Reshaping a minibinder against a Bacteroidota oxidoreductase

The binder covers a patch of helices and loops where aromatic and methionine side chains lie among charged and polar ones. This surface belongs to the target, an SDR family NAD(P)-dependent oxidoreductase from Bacteroidota.

Target sequence: MKKKVIITGGGNGIGYEIAKEFLNMGHYVLAISRDVSKLLKLKNHPFGICIPLEMDLTKKYSYKKIEKILWKWMFVDILINNAGFLVKKNFDKLKDQDIYYSYEVNIFVPIKMIQLVKPYMGKNSHIVNIGSMGGIPNTKKFSGLSVYSSSKAALSNLTEVLAEEFKEEKNEPRVNCLALGAVQSKMLKKAFPCLYNSSISSKKMAKCIYSFSIEGNTFFNGKTIPISSSTN

Starting binder, 83 residues: MRIKRKEKLLGGDTSARARRLLREVAEAVAEAIRDEPDSRARHEKMQAVVEAYQRENPDYEFYGKVTVDDDGDLVLEIAIERR

Modelled complex:
């Protein structure tokens, strides 16, 4: 069955690879990104339908464009909150812009996207929040990632609360969080060059995220599921 | 349970045909979902009705949304736009 899928941060990195996986399987993908240049090459996809939407989700006026597409679609099967922002700085060097923008992208945007999209979802729909191992309590933490990791912890907790709240409402979507370990990306290479070479490829991780997005809500609701090659 | 209807013509087409089409599809959707308590089933019934109208009217695009307001009533929003 062809599914209607929304992916934030779909224009590069792991988000782009996730969008490609869904398209290769014949699905409809709304891929939202600040830069859609790579996504434009997917508009004539042989199996799926790609709708690239260039926007900055931290700007309020952008949401009318998304709502018009939702009105046409009338239903959404999967929302993947993948857009993220990582700043690596010593705590004493963080500026207000680093703090506020990190939280805006990593937790406020997911909240607003869920509010916008949920009215178009049903009991077999799935909300997948892309978190981080650093957001899970009592796991190894890395110096310089205080606002990134804490914003991802907020996302994991939001997942738990919304899953409980939505199941009180008959026929509402399930919500899960995938806490990713190190994935090869521009973000990882810039922040942790030594970890980059031993990390999983974006393409391999995207296949995992695809499979979980399609089937994971059968088995899980309100869970933060670690996806990491190691506990290191 | 009452169904509150909001019907809109988008894109400037105010023809009698467009107004009649909008009224007809909105009524057909309202009838299809009237006694459906399940949110997914309401969406699927709405989509089925709209798809039938879309096949008969390829020169229009159709938009729809159904929610429940604070009073527990269904709010059905239907819009059409000439392609």
């Amino acid at each position: 069955m062809k599914k209607k899928v929304i992916i934030t941060g779909g224009g590069n990195g792991i988000g782009y690879e996730i969008a490609k996986e869904f398209l290769n399987m014949g699905h409809y993908v709304l891929a939202i990104s600040r830069d859609v240049s790579k996504l434009l090459k997917l508009k004539n996809h042989p199996f799926g339908i790609c709708i690239p939407l260039e926007m900055d989700l931290t700007k309020k006026y952008s949401y009318k464009k998304i709502e018009k597409i939702l009105w046409k679609w009338m239903f959404v099967d999967i929302l993947i909150n993948n857009a993220g922002f990582l700043v690596k700085k010593n705590f004493d060097k963080l500026k207000d812009q680093d703090i506020y923008y990190s939280y805006e992208v990593n937790i406020f945007v997911p909240i607003k996207m869920i509010q916008l999209v949920k009215p178009y979802m049903g009991k077999n729909s799935h909300i997948v929040n892309i978190g981080s191992m650093g957001g899970i309590p009592n796991t190894k933490k890395f110096s310089g990632l205080s606002v990134y990791s804490s914003s991802k912890a907020a996302l994991s907790n939001l997942t738990e609360v919304l899953a409980e709240e939505f199941k009180e409402e008959k026929n509402e979507p399930r919500v899960n969080c995938l806490a990713l370990g190190a994935v090869q990306s521009k973000m990882l290479k810039k922040a942790f060059p030594c970890l980059y070479n031993s990390s999983i490829s974006s393409k391999k991780m995207a296949k995992c995220i695809y499979s979980f997005s399609i089937e994971g809500n059968t088995f899980f609701n309100g869970k933060t599921i670690p996806i990491s090659s190691s506990t290191n | 349970m009452r169904i509150k209807r909001k019907e809109k013509l988008l894109g400037g087409d105010t023809s009698a045909r467009a107004r009649r089409l909008l009224r007809e599809v909105a009524e057909a959707v309202a009838e299809a979902i009237r006694d459906e308590p399940d949110s997914r089933a309401r969406h699927e019934k709405m989509q089925a009705v709209v798809e039938a109208y879309q096949r008969e009217n390829p020169d229009y695009e159709f938009y729809g949304k159904v929610t429940v307001d604070d009073d527990g009533d269904l709010v059905l929003e239907i819009a059409i736009e000439r392609r």

Every structure here, and every gain or loss, is a computed estimate rather than a measurement. Each round makes one or two swaps in the baseline, the best binder so far. The first baseline is the starting design, which cannot be placed reliably on the target.

Q: In round 1, what does Asp38Ser+Lys65Glu do to the binder?

A: It is expected to reduce affinity. A loop loses a negative charge and strand 2 has a charge reversed, but without a trustworthy pose, no contact explains the result.

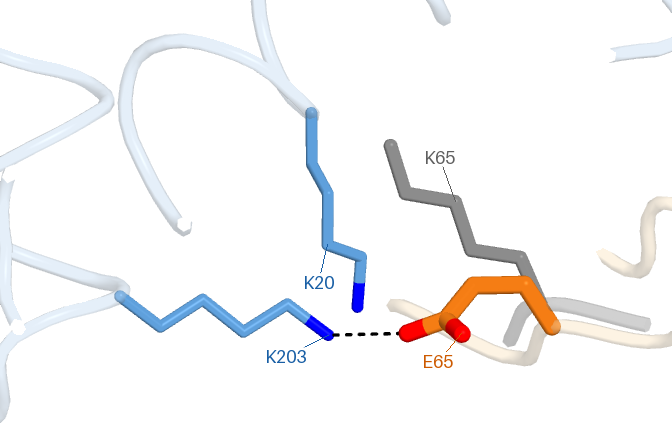
Lys65Glu near target Lys20 and Lys203, with the old binder laid onto the new pose, the old side chain gray, the new one orange and target residues blue. Here and below, any dashes link polar atoms that lie close in one sampled model; the text counts only contacts that most of the models share.

Q: What about Lys65Tyr alone in round 2?

A: This swap is predicted to be harmful. An aromatic ring replaces the flexible, positive side chain on strand 2, and the binder's placement stays uncertain.

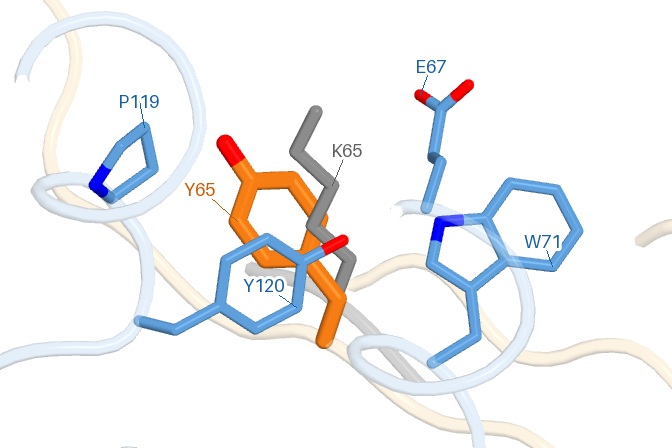
Lys65Tyr with target Glu67, Trp71, Pro119 and Tyr120.

Q: How does Lys65Arg fare in round 3?

A: Affinity is expected to fall. Arginine keeps the positive charge, so charge alone seems not to account for the preference for lysine. There are no dependable contacts to say more.

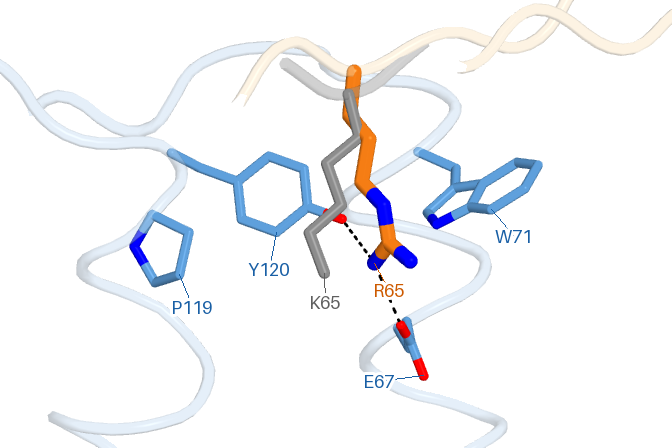
Lys65Arg with target Glu67, Trp71, Pro119 and Tyr120.

Q: What follows from Tyr63Asp+Lys65Asp in round 4?

A: The pair is predicted to be harmful. Strand 2 trades a ring and a positive charge for two short acids. The pose remains unresolved, and neither swap can be singled out.

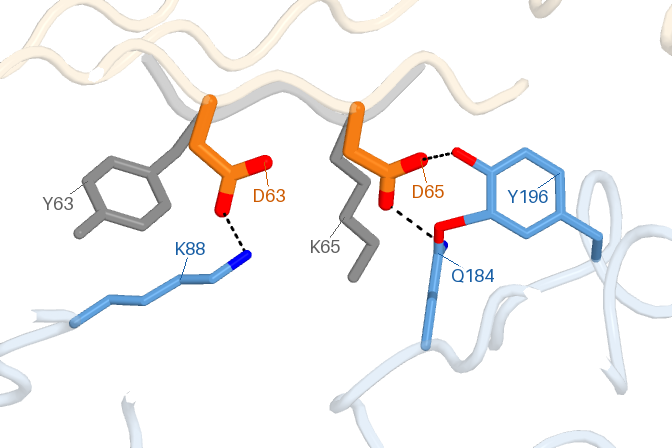
Tyr63Asp+Lys65Asp near target Lys88, Gln184 and Tyr196, with the old binder laid onto the new pose.

Q: Round 5 tries Glu61Ile+Thr67Arg. What happens?

A: It is expected to reduce affinity. Both swaps make strand 2 more positive, but no settled interface emerges to show why that might matter.

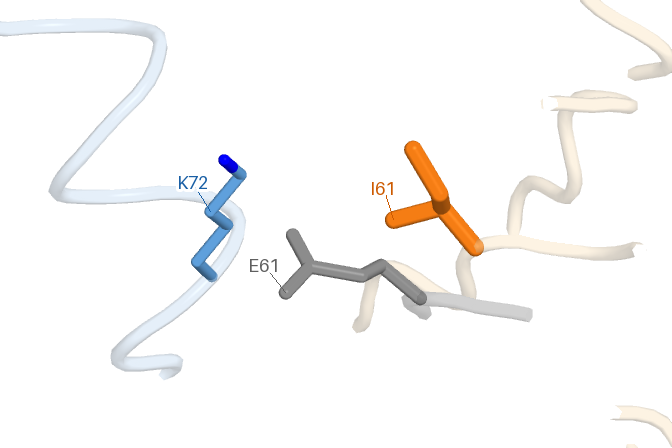
Glu61Ile beside target Lys72.

Q: What does Arg40Val+Glu81Asp bring in round 6?

A: The combination is predicted to be harmful. Helix 2 gains a small hydrophobic side chain and an acid on strand 3 is shortened, with the docking still in doubt.

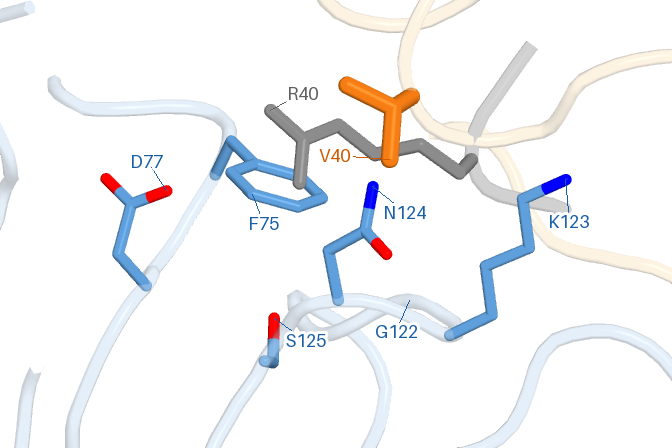
Arg40Val with target Phe75, Gly122, Lys123 and Asn124.

Q: And Glu81Ala in round 7?

A: Lower affinity is expected. The strand 3 acid is trimmed to a methyl group, again without a reliable pose to interpret.

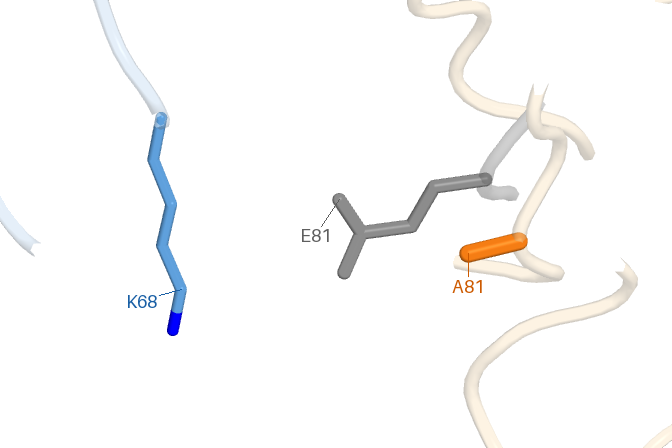
Glu81Ala beside target Lys68.

Q: How does Arg40Asn fare in round 8?

A: It is expected to enhance affinity and becomes the baseline. The binder now has a credible pose, with Asn40 on helix 2 resting against target Gly122 and Asn124 and hydrogen bonding to the backbone of Lys123 and Asn124. A short polar side chain plausibly suits this exposed backbone better than a long arginine.

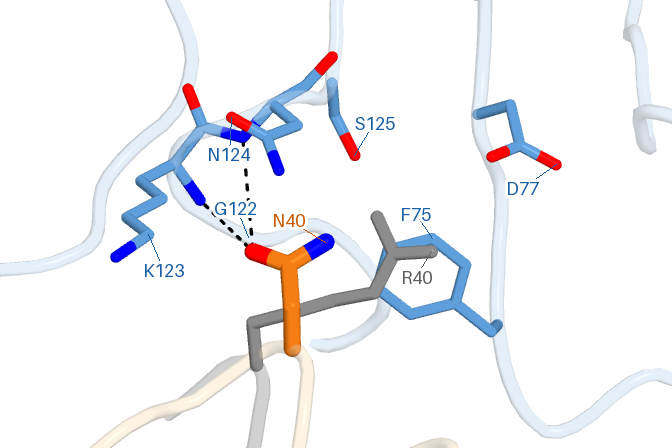
Arg40Asn with target Phe75, Gly122, Lys123 and Asn124.

Q: What comes of Lys8Leu+Gly64Leu in round 9?

A: It is predicted to be very harmful. In the baseline, Lys8 on strand 1 only grazes target Trp71, while Gly64 on strand 2 forms a backbone-to-backbone hydrogen bond with it. The variant loses its defined pose. Leucine at 64 may crowd that close approach, though the swaps are not tested separately.

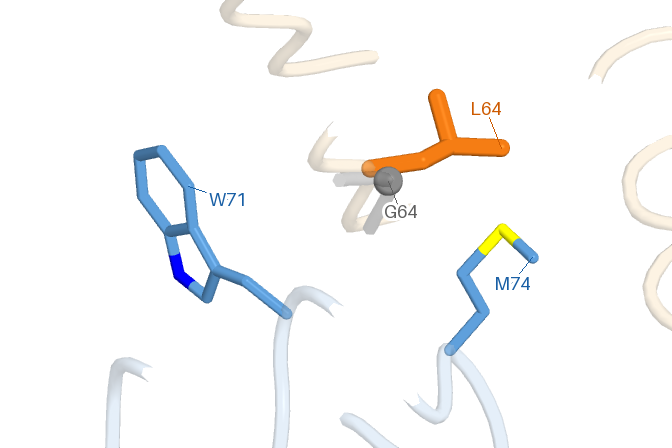
Gly64Leu with target Trp71 and Met74.

Q: Round 10 tries Asn40Tyr+Met46Phe. With what result?

A: Affinity is expected to drop sharply. On helix 2, Asn40 bonds to the target backbone and Met46 lies against target Met74. With two rings in their place, the binder no longer docks convincingly, perhaps because one or both are too bulky.

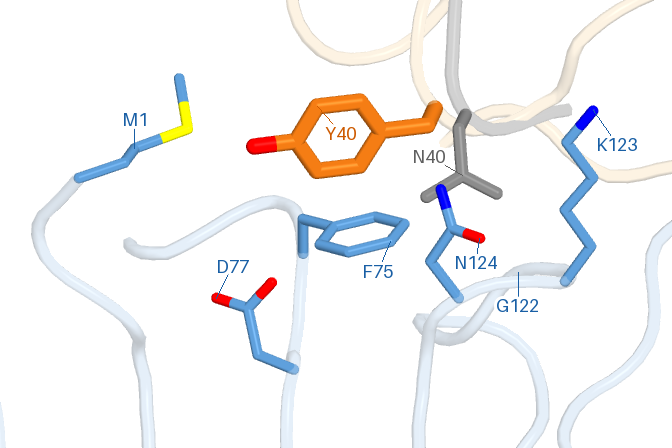
Asn40Tyr with target Phe75, Gly122, Lys123 and Asn124.

Q: What does Tyr63Asn do in round 11?

A: It is predicted to be harmful. The strand 2 tyrosine lies against target Lys68, Trp71 and Lys72, and with asparagine the pose becomes uncertain. A small amide probably cannot replace the broad surface that a ring offers to tryptophan and to the lysines' hydrocarbon stems.

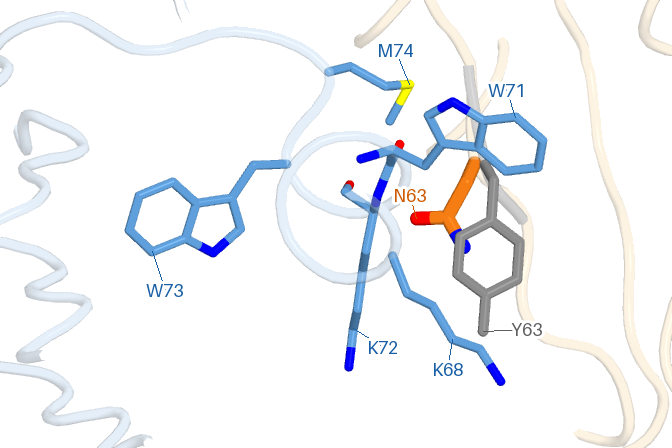
Tyr63Asn near target Lys68, Trp71 and Lys72, with the variant laid onto the earlier design's pose.

Q: What follows from Asn40Asp+Gln47Ile in round 12?

A: The pair is expected to enhance affinity greatly, and both swaps carry forward. Asp40 keeps the asparagine's contacts, adds packing against target Lys123 and gains a hydrogen bond to the Asn124 side chain. Further along helix 2, Gln47 only brushes target Lys4, Trp73 and Met74, whereas Ile47 settles against Met74. Binder Ser39 loses contact with target Asn171. A carboxylate is a good hydrogen bond acceptor and isoleucine suits a greasy methionine, so either swap or both could be responsible.

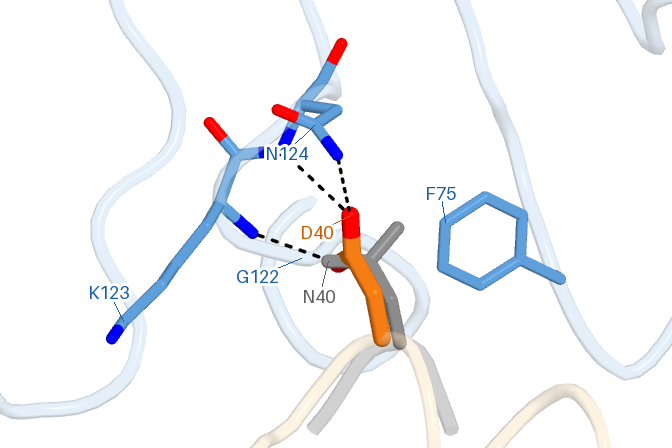
Asn40Asp with target Phe75, Gly122, Lys123 and Asn124.

Q: How does Lys8Phe+His43Lys fare in round 13?

A: It is predicted to be helpful and joins the baseline. Phe8 packs against target Trp71, which lysine hardly reaches. On helix 2, Lys43 retains the histidine's contact with target Phe75 and extends to Tyr120. Elsewhere, binder Ser39 regains target Asn171 and binder Glu77 meets Trp71, while Asp40 loses its bond to the Asn124 side chain. Fuller coverage of the target's aromatic rings may explain the joint gain.

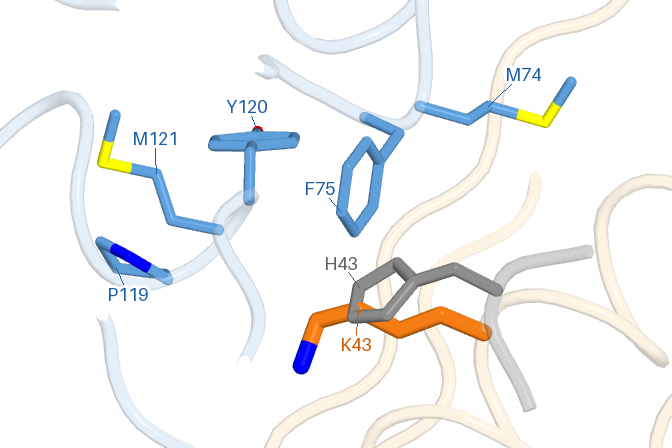
His43Lys with target Met74, Phe75, Tyr120 and Met121.

Q: What about Ser39Tyr+Lys65Val in round 14?

A: A large reduction in affinity is expected. On helix 2, Tyr39 exchanges the serine's contact with target Asn171 for a hydrogen bond to the Met121 backbone. Val65 still touches target Tyr120 but lacks the lysine's salt bridge to Glu67. Binder Lys43 also leaves Tyr120 and bonds to the backbone of target Pro119. The missing salt bridge is a plausible cost, although Tyr39 may contribute.

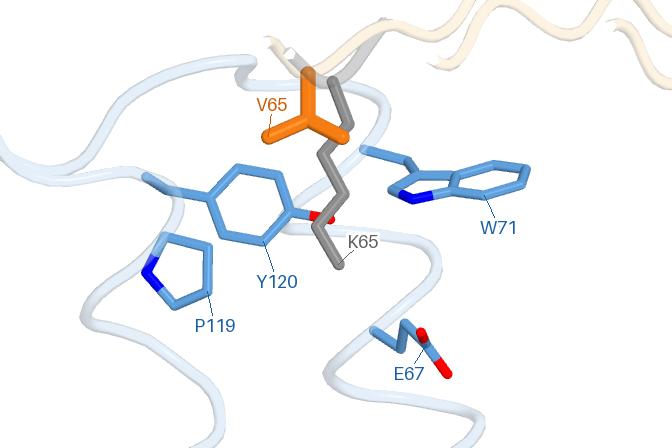
Lys65Val with target Glu67, Trp71, Pro119 and Tyr120.

Q: Round 15 tries Ile47Glu+Phe62Tyr. What happens?

A: It is predicted to be strongly harmful. Glu47 stays against target Met74 and adds a salt bridge to Lys4, while either ring at 62 on strand 2 merely skims target Lys72. Binder Lys43 gains hydrogen bonds to the target backbone at Pro119 and Met121, binder Thr67 meets Pro119, and binder Glu77 loses Trp71. These mostly added contacts do not explain the loss. One possibility is the cost of holding a charge against hydrophobic Met74.

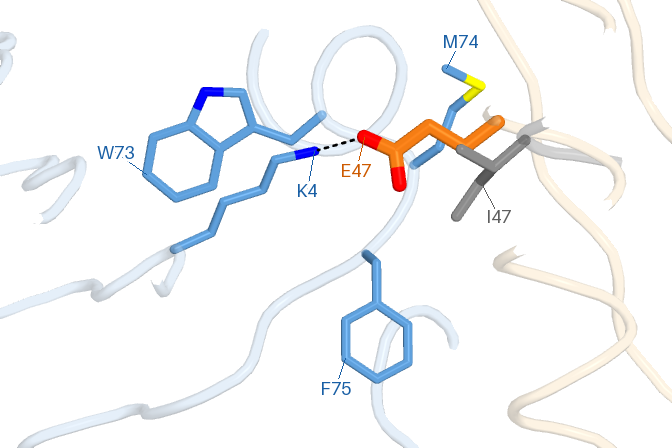
Ile47Glu with target Lys4, Trp73, Met74 and Phe75.

Q: What does Ala26Val+Glu77Asp bring in round 16?

A: It is expected to enhance affinity and becomes the baseline. On strand 3, the packing of Glu77 against target Trp71 gives way to a hydrogen bond from the backbone of Asp77 to that residue. Position 26, on helix 1, makes no lasting target contact before or after, so any effect there is probably indirect. The credit cannot be divided.

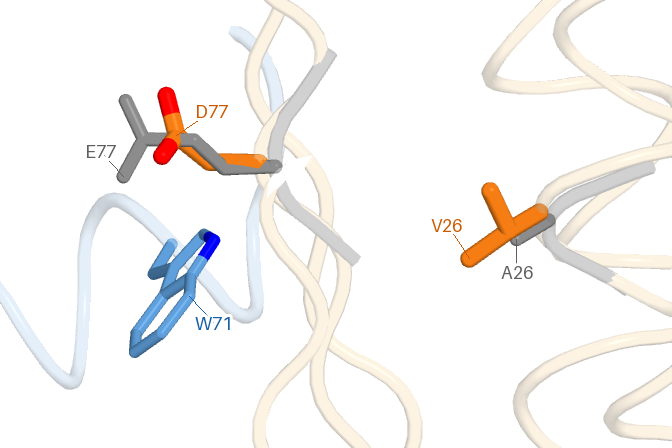
Ala26Val+Glu77Asp with target Trp71.

Q: What comes of Phe62Tyr+Asp77Met in round 17?

A: The pair is predicted to be very harmful. In the baseline, Phe62 scarcely meets target Lys72 and Asp77 bonds to Trp71, but the variant has no dependable placement. Phe62Tyr appears in both this loss and round 15, yet never alone, so its role remains open.

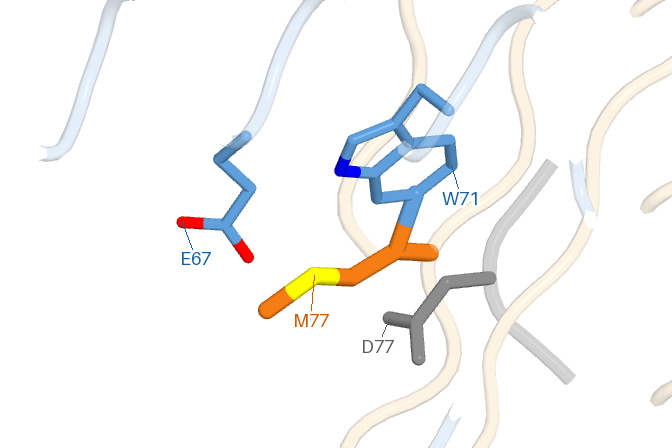
Asp77Met with target Glu67 and Trp71.

The best design overall comes from round 16 and is predicted to bind far better than the start. Relative to the starting sequence, it carries Lys8Phe+Ala26Val+Arg40Asp+His43Lys+Gln47Ile+Glu77Asp.

Final binder: MRIKRKEFLLGGDTSARARRLLREVVEAVAEAIRDEPDSDARKEKMIAVVEAYQRENPDYEFYGKVTVDDDGDLVLDIAIERR

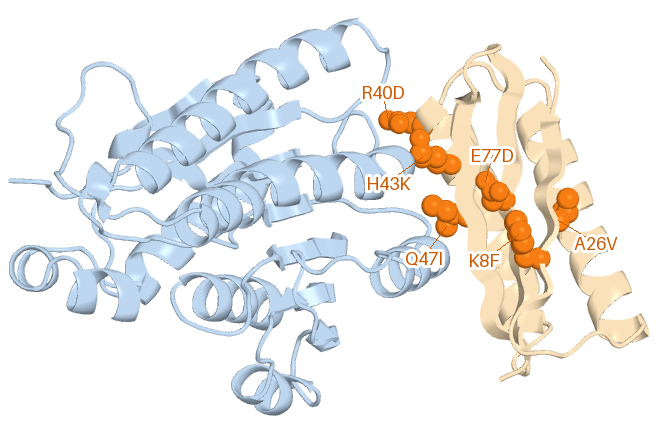
The whole final complex, with the target pale blue, the binder pale orange and side chains that differ from the start as orange spheres.

The predictions favor a binder that covers target Trp71 and Met74 with nonpolar surface. Binder Phe8, Tyr63 and Ala79 lie against Trp71, supported by backbone hydrogen bonds from Gly64 and Asp77, while binder Met46, Ile47 and Val50 gather around Met74. Position 40 does best with a short hydrogen bonding side chain, aspartate or asparagine, facing the target backbone near Lys123. Binder Lys43 spans target Phe75 and Tyr120 and bonds to the Met121 backbone, and binder Asp38 bonds to target Asn171. Complementary charges complete the modelled interface, with binder Glu61, Lys65 and Glu81 pairing with target Lys72, Glu67 and Lys68, respectively.

The predictions argue against giving up the binder's ring at 63, lysine at 65 or glutamate at 81. More tentatively, since the evidence comes from paired swaps, they disfavor bulk at 64, large rings at 40 and 46, an acid at 47, tyrosine at 39 or 62, and methionine at 77.